# Designing a nanobody against a surface-adhesin E family protein

Target, a surface-adhesin E family protein from unclassified Sphingorhabdus: MRTFLIFLACLPSTSLASSRAPQADWRIVNWSDDVLLYVDHNSIQKSKSLVAYSAKIVFLKDASLSEVISQTEVRCDTRMSRNLKVSGVSKAGRTTAERASRVWRSVEAGTNVEREMQSVCM

Starting nanobody, numbered sequentially rather than by an antibody scheme: QVQLQESGGGLVQAGGSLKLSCTASGLTSSIQGLGWFRQIARKKREFVASIAFTGGFTNYLDSVKGRFIISRDDAKNTLYLQMNSLKPEDTAVYYCAAGSYATTGGRDRYDIYWGQGTQVTVSS

Predicted starting complex, target first:
């Protein structure tokens, strides 16, 4: 869980002429002693069995990392997932980013991705 | 203001059962889930169980899984922890907790609100 690819994501705000960018609707889908896991319900886009969405992991006990945000795809029928983008925010507020591999991997039981899949594939 | 009040603690023999309750008031829209933590004497407070409002997903500390059942009555704003097959090592002060998320001034804020705790003592 703690090993991440971290991206530096520095996107400008929408233009003043665009006031229609949807706000995130982060809903918690898991809570444990060291993490909170969220899915942005306004980010969910479904195409047949493929679902794209944003997820956030908040680290409650990590000394250096505050949160990680991912852009994730799940194939609900085959239980496969991949990350398209991953970015991290440090406790000091610094945003970093790493390349996502974009490799499809099986969704294993008991993982955070399984909880995400259960939330978005309903 | 979030207020959490636990009840149902007490003394029980090993193998016995207790049901803890937590009455919650002042829950704001920023509260995303409820949970139980415990503090064994001279140790750090540890996670026991949680239930998320979205989807109703539950999570348990491995050592209590299968013995403890978290549940929630939304109409009464009450959280429960059914504790079965109790062991002396379950002796602790049990705390109700509420987890929140909000964005204030463009910054994300994560808070945990705590009750005052209820003592559970399991005798051998």
């Amino acid at each position: 869980m703690r090993t991440f690819l971290i991206f530096l994501a520095c996107l400008p705000s929408t233009s003043l002429a665009s006031s229609r960018a949807p706000q995130a609707d982060w809903r918690i889908v898991n809570w444990s002693d060291d993490v909170l896991l969220y899915v942005d319900h306004n980010s969910i886009q479904k195409s047949k069995s493929l679902v794209a969405y944003s997820a956030k992991i908040v680290f409650l006990k990590d000394a250096s990392l505050s949160e990680v945000i991912s852009q994730t795809e799940v194939r609900c029928d085959t239980r496969m997932s991949r990350n398209l983008k991953v970015s991290g925010v440090s406790k000091a507020g610094r945003t970093t980013a790493e390349r996502a591999s974009r490799v499809w991997r099986s969704v294993e039981a008991g993982t955070n991705v399984e909880r995400e899949m259960q939330s978005v594939c309903m | 203001q979030v207020q959490l009040q636990e009840s149902g603690g007490g003394l029980v023999q090993a193998g016995g059962s207790l049901k803890l309750s937590c009455t919650a008031s002042g829950l704001t829209s920023s509260i995303q889930g409820l949970g139980w933590f415990r503090q064994i004497a001279r140790k750090k407070r540890e996670f026991v169980a949680s239930i998320a409002f979205t989807g109703g997903f539950t999570n348990y500390l491995d050592s209590v899984k299968g013995r403890f059942i978290i549940s929630r009555d939304d109409a009464k704003n009450t959280l429960y922890l059914q504790m079965n097959s109790l062991k002396p090592e379950d002796t602790a002060v049990y705390y109700c907790a509420a987890g929140s998320y909000a964005t204030t001034g463009g910054r994300d804020r994560y808070d945990i609100y705590w009750g005052q705790g209820t003592q559970v003592t399991v005798s051998s």

All structures and binding outcomes here are computed predictions, not assay measurements.

## G99A and Y110H

Would you tag the CDR3 mutant G99A/Y110H as better, worse or tied with the start? Far better, by prediction, and it becomes the template, the design that further mutations build on.

The starting nanobody has no reliable docked position. In the mutant, A99 rests against target W31, while H110 hydrogen-bonds to target Y38 and packs against it and target V58. Alanine adds a methyl group beside an aromatic ring, and histidine offers a compact polar ring, though this comparison cannot divide the credit.

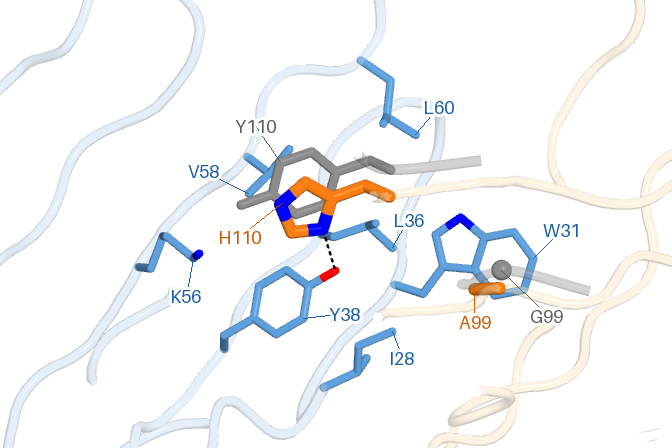
G99A and Y110H near target W31, Y38 and V58, with old side chains gray, new ones orange and target residues blue. The close-ups each come from a single predicted structure, whose polar contacts are dashed; only those that persist from model to model count as bonds in the text.

## F57H and D108I

Is the F57H/D108I mutant predicted to be a stronger binder than the template, or a weaker one? A much weaker one.

In the template, F57 of CDR2 lies against target V29 and the helix residues R115, Q118 and S119, while D108 of CDR3 forms a salt bridge with target K56. The mutant has no dependable pose. A more polar ring, the lost charge or both could be responsible.

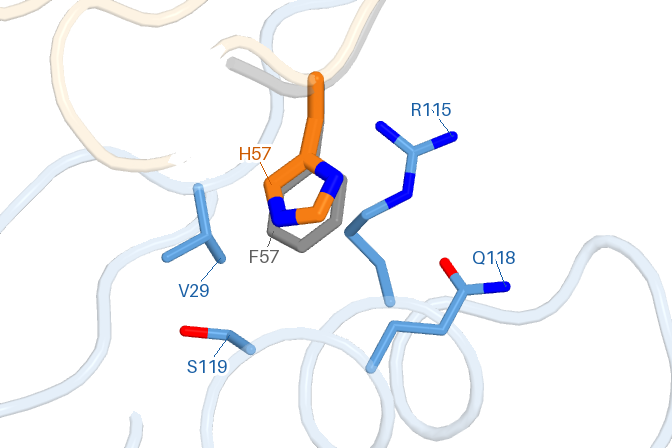
F57H overlaid on the template's pose, beside target V29, R115, Q118 and S119.

## A97I and D108K

Would A97I with D108K leave binding unaffected? No, predicted binding drops sharply.

Binder A97 contacts target W31, where a branched isoleucine may not fit. Lysine at binder position 108 would replace the salt bridge with a positive charge facing the positive target K56. Either could explain why the mutant fails to dock convincingly.

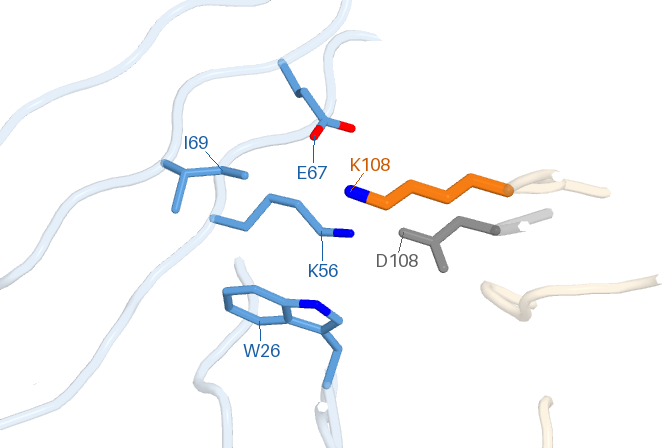
D108K overlaid on the template's pose, near target K56 and E67.

## G35K and A98V

Is predicted binding worse or better with G35K and A98V? Far worse.

Binder G35, in CDR1, and A98, in CDR3, only graze target W31, yet enlarging them leaves no reliable pose. Light contact need not mean spare room: these small residues may leave space for the tryptophan or for the nanobody's own packing.

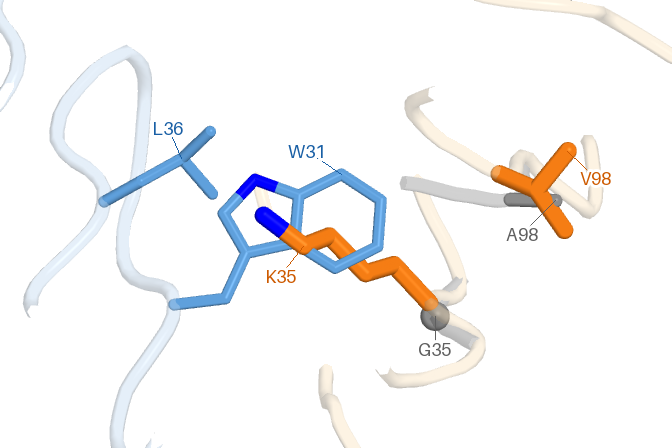
G35K and A98V overlaid on the template's pose, near target W31 and L36.

## G35W

What is the net effect of G35W alone? A large loss in predicted binding.

The glycine's glancing contact with target W31 gives way to a complex that cannot be placed with confidence. Tryptophan is uncharged, so bulk alone seems enough to disrupt this position.

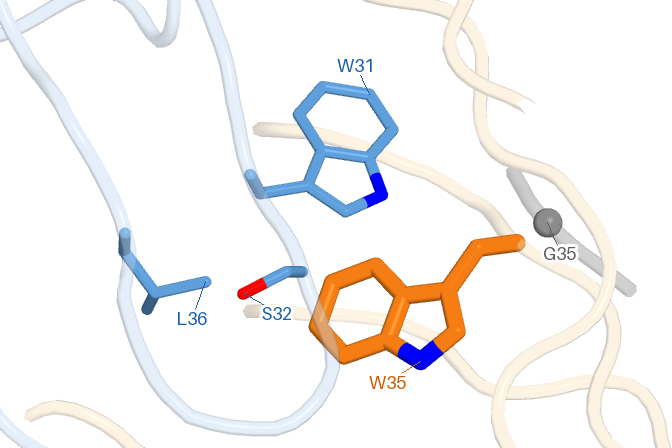
G35W with target W31, S32 and L36.

## Q32F

Does the Q32F mutant rate as better, worse or a tie? Far worse, in the model.

Binder Q32, in CDR1, hydrogen-bonds to the backbone of target W26 and I28 and also leans on I28. Phenylalanine's side chain cannot make those bonds, which probably explains why no clear pose emerges.

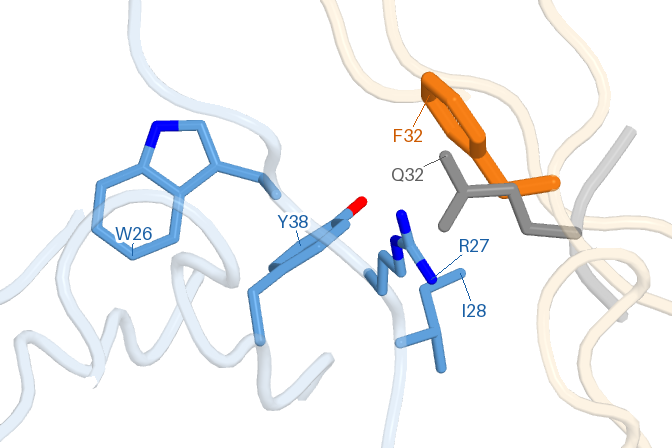
Q32F with target W26, R27 and I28.

## H110P

Which describes the H110P mutant, a stronger binder or a weaker one? A weaker one is predicted.

Proline keeps histidine's packing against target Y38 and V58 but loses the hydrogen bond to Y38. Binder I112 also loses contact with target W31, suggesting that proline's constrained backbone shifts the neighboring part of CDR3.

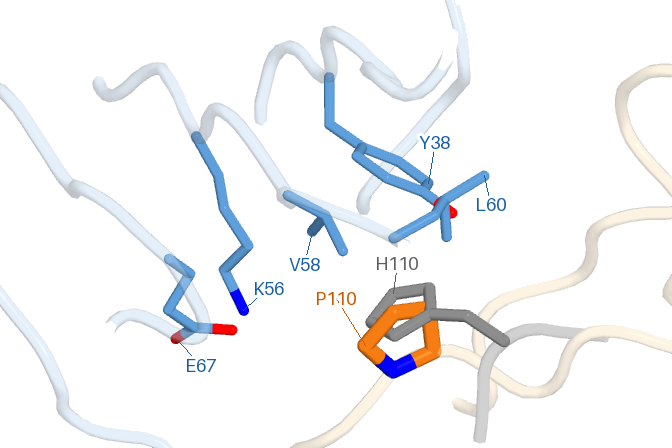
H110P with target Y38, K56 and V58.

## G35F and T103F

Is it true that G35F with T103F leaves binding unchanged? No, it is expected to fall steeply.

The mutant finds no trustworthy pose. Binder T103, in CDR3, has no lasting target contact to lose, whereas G35 borders target W31. Crowding there would fit the G35W result, although T103F may contribute.

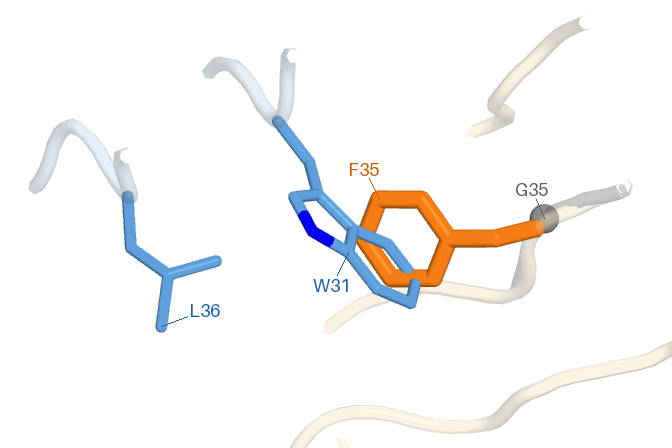
G35F overlaid on the template's pose, near target W31 and L36.

## S50T and F57D

Do S50T and F57D make binding worse or better? Much worse, by prediction.

Binder S50, in CDR2, touches target W31 and hydrogen-bonds to its backbone. Threonine keeps the hydroxyl but adds a methyl group, while aspartate removes the broad packing surface of binder F57. Docking becomes uncertain, so any attraction to target R115 apparently fails to compensate.

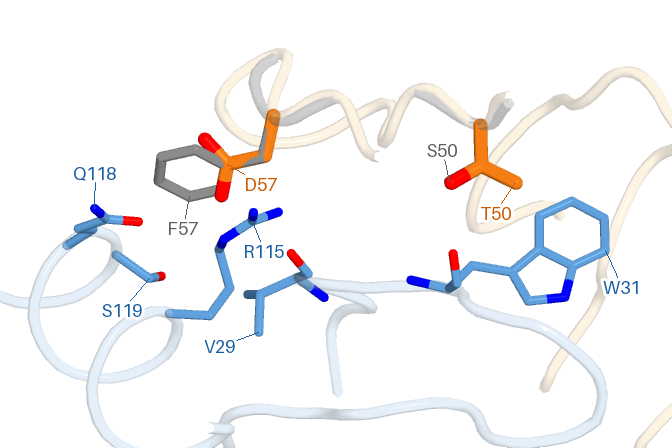
S50T and F57D overlaid on the template's pose, near target V29, W31 and R115.

## A97R

What net effect does A97R have on the template? A large predicted loss of binding.

Alanine fits against target W31, but with arginine no credible complex forms. As with the isoleucine mutant, size is a plausible cause, here compounded by a charge that may be costly to bury.

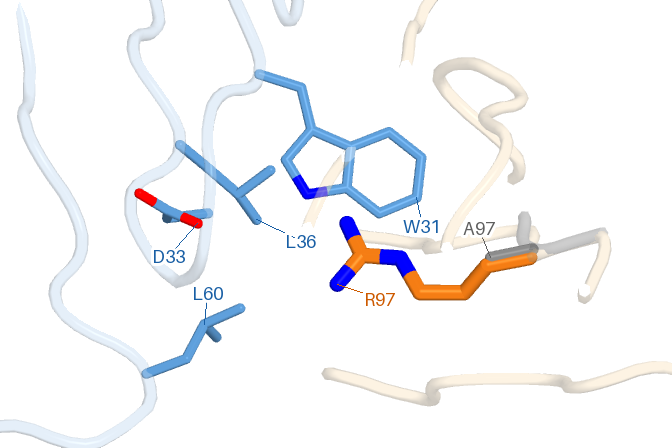
A97R overlaid on the template's pose, near target W31, D33 and L36.

## S50G and Y101S

Better, worse or tied: where does the S50G/Y101S mutant fall? It is modelled as far worse.

Glycine removes the serine side chain that engages target W31. Y101S strips CDR3 of a ring that nestles against target W26 and Y38. The mutant has no settled pose, and either loss might account for that.

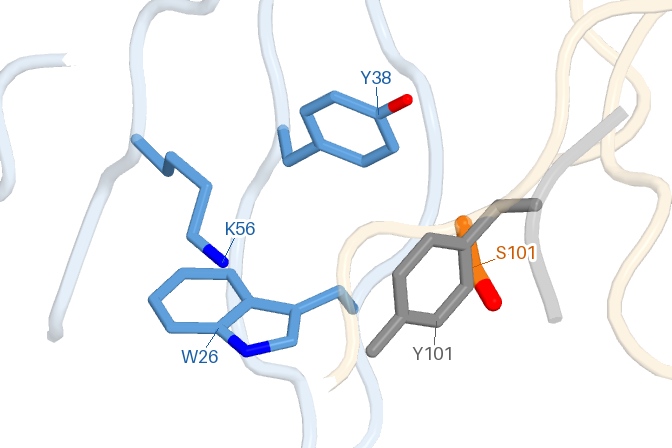
Y101S with target W26, Y38 and K56.

## F57L and G106P

Should we expect a stronger or a weaker binder from F57L with G106P? The prediction is a weaker one.

Leucine only brushes target V29, R115 and Q118, where phenylalanine packs, and it loses target S119. Being hydrophobic seems insufficient without the ring's reach. Binder position 106, in CDR3, makes no steady target contact either way, though proline could still alter the loop.

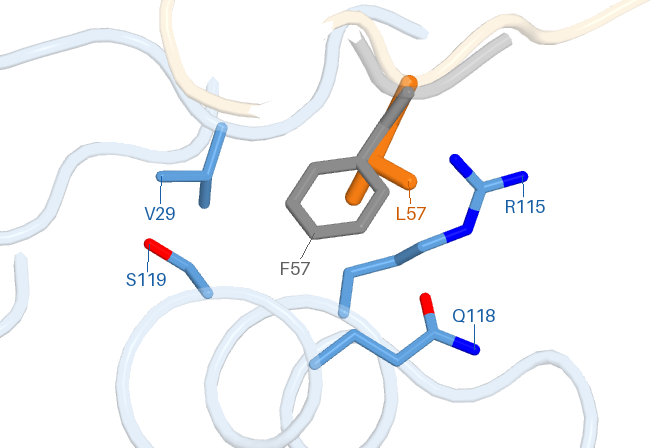
F57L with target V29, R115, Q118 and S119.

## A52G and F57M

Would binding stay the same with A52G and F57M? No, computed binding falls a long way.

Glycine deletes the methyl group that binder A52 sets against target I28 and V29, and methionine swaps the flat ring of binder F57 for a flexible chain. Thinner packing across CDR2 may be why no reliable pose remains.

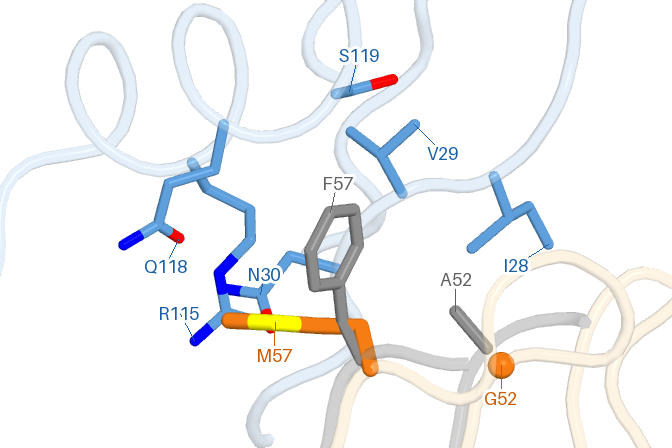
A52G and F57M overlaid on the template's pose, near target I28, V29 and R115.

## A99G

Is binding worse or better with the reversion A99G? Worse, according to the model.

Alanine packs against target W31, whereas glycine merely skims W31 and I28. A new hydrogen bond from binder N59 to the target W31 backbone does not make up the difference, so the alanine contributes in its own right. This mutant still docks and differs from the start only by Y110H, suggesting that the histidine contributes too.

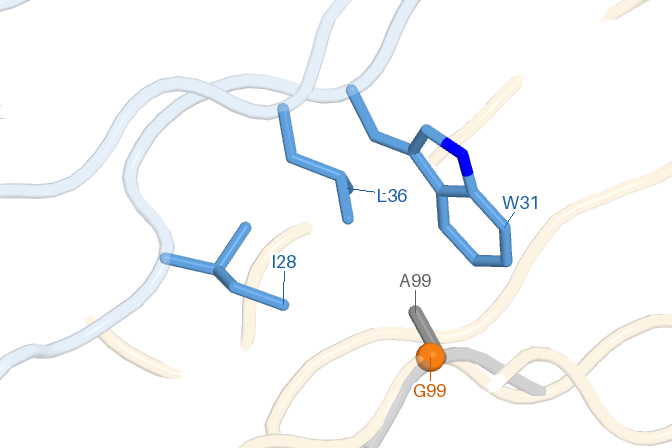
A99G with target I28, W31 and L36.

## A52V

What is the net result of giving the template A52V? A gain in predicted binding, and this mutant becomes the new template.

Valine keeps alanine's contacts with target I28 and V29 and extends to N30. Its two extra methyl groups probably fill available space along this target strand.

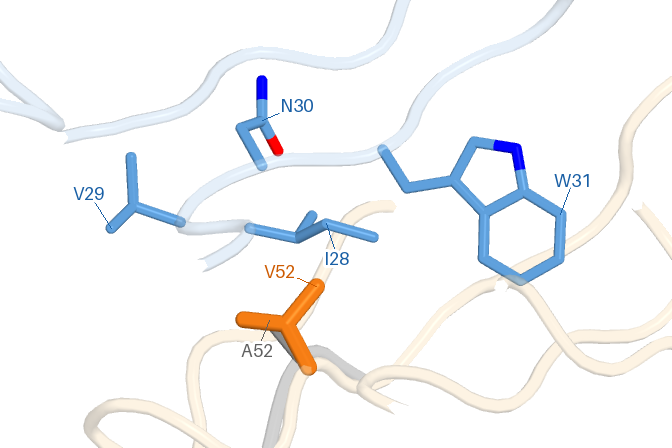
A52V with target I28, V29 and N30.

## F57Y and T58E

Would you call the F57Y/T58E mutant better, worse or tied? Worse, by prediction, so the template stands.

In this template, F57 contacts target R115, Q118 and S119. Tyrosine keeps R115 and gains target N30 but gives up the other two. The backbone hydrogen bond from binder T58 to target R115 disappears, and glutamate finds no steady partner despite that arginine's positive charge. Binder N59 gains a bond to the target W31 backbone, but the reduced contact with the helix appears to outweigh it. Either mutation could be at fault.

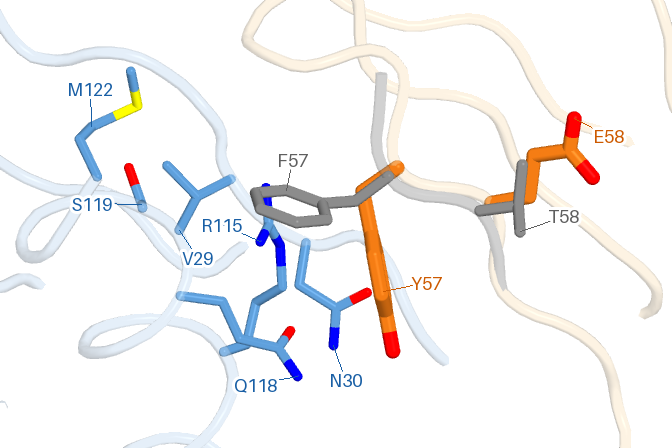
F57Y and T58E with target N30, R115, Q118 and S119.

## What the predictions favor

The best design carries A52V, G99A and Y110H. It is predicted to bind far better than the start, with moderate confidence in the modelled interface.

Its sequence: QVQLQESGGGLVQAGGSLKLSCTASGLTSSIQGLGWFRQIARKKREFVASIVFTGGFTNYLDSVKGRFIISRDDAKNTLYLQMNSLKPEDTAVYYCAAASYATTGGRDRHDIYWGQGTQVTVSS

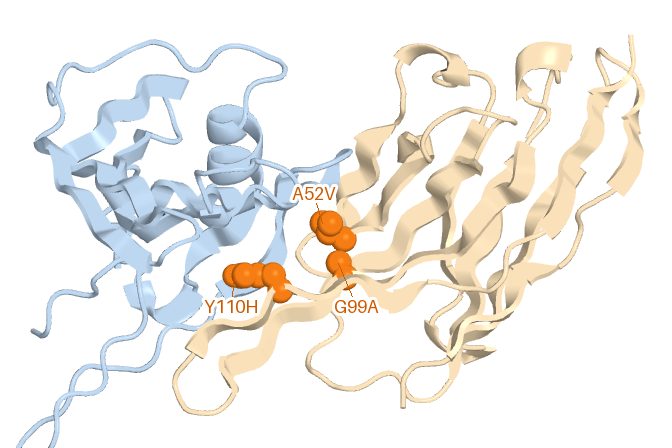
The whole final complex, with the target pale blue, the binder pale orange and the A52V, G99A and Y110H side chains as orange spheres.

The predictions favor a binder that surrounds target W31 without crowding it. Binder framework residues F37 and F47 join I112 in supplying hydrophobic surface, alanines at 97 and 99 fit closely, S50 bonds to the target backbone, and position 35 stays glycine.

Along the target strand from W26 to N30, they favor hydrogen bonds from binder Q32 and N59 and a modest hydrophobic side chain, valine, at 52. Around target Y38 and K56, the preferred binder offers an aromatic Y101, a hydrogen-bonding H110 and an acidic D108. Against the target helix, it uses the ring of F57 and the backbone of T58. Support for binder positions 50, 57, 58, 101 and 108 is less direct because they change only in double mutants, and the roles of F37, F47, N59 and I112 rest on modelled contacts alone.

In the binder, the predictions argue against bulky side chains at 35 or 97, glycine at 99, proline at 110, and trading the hydrogen bonds of Q32 for a nonpolar ring.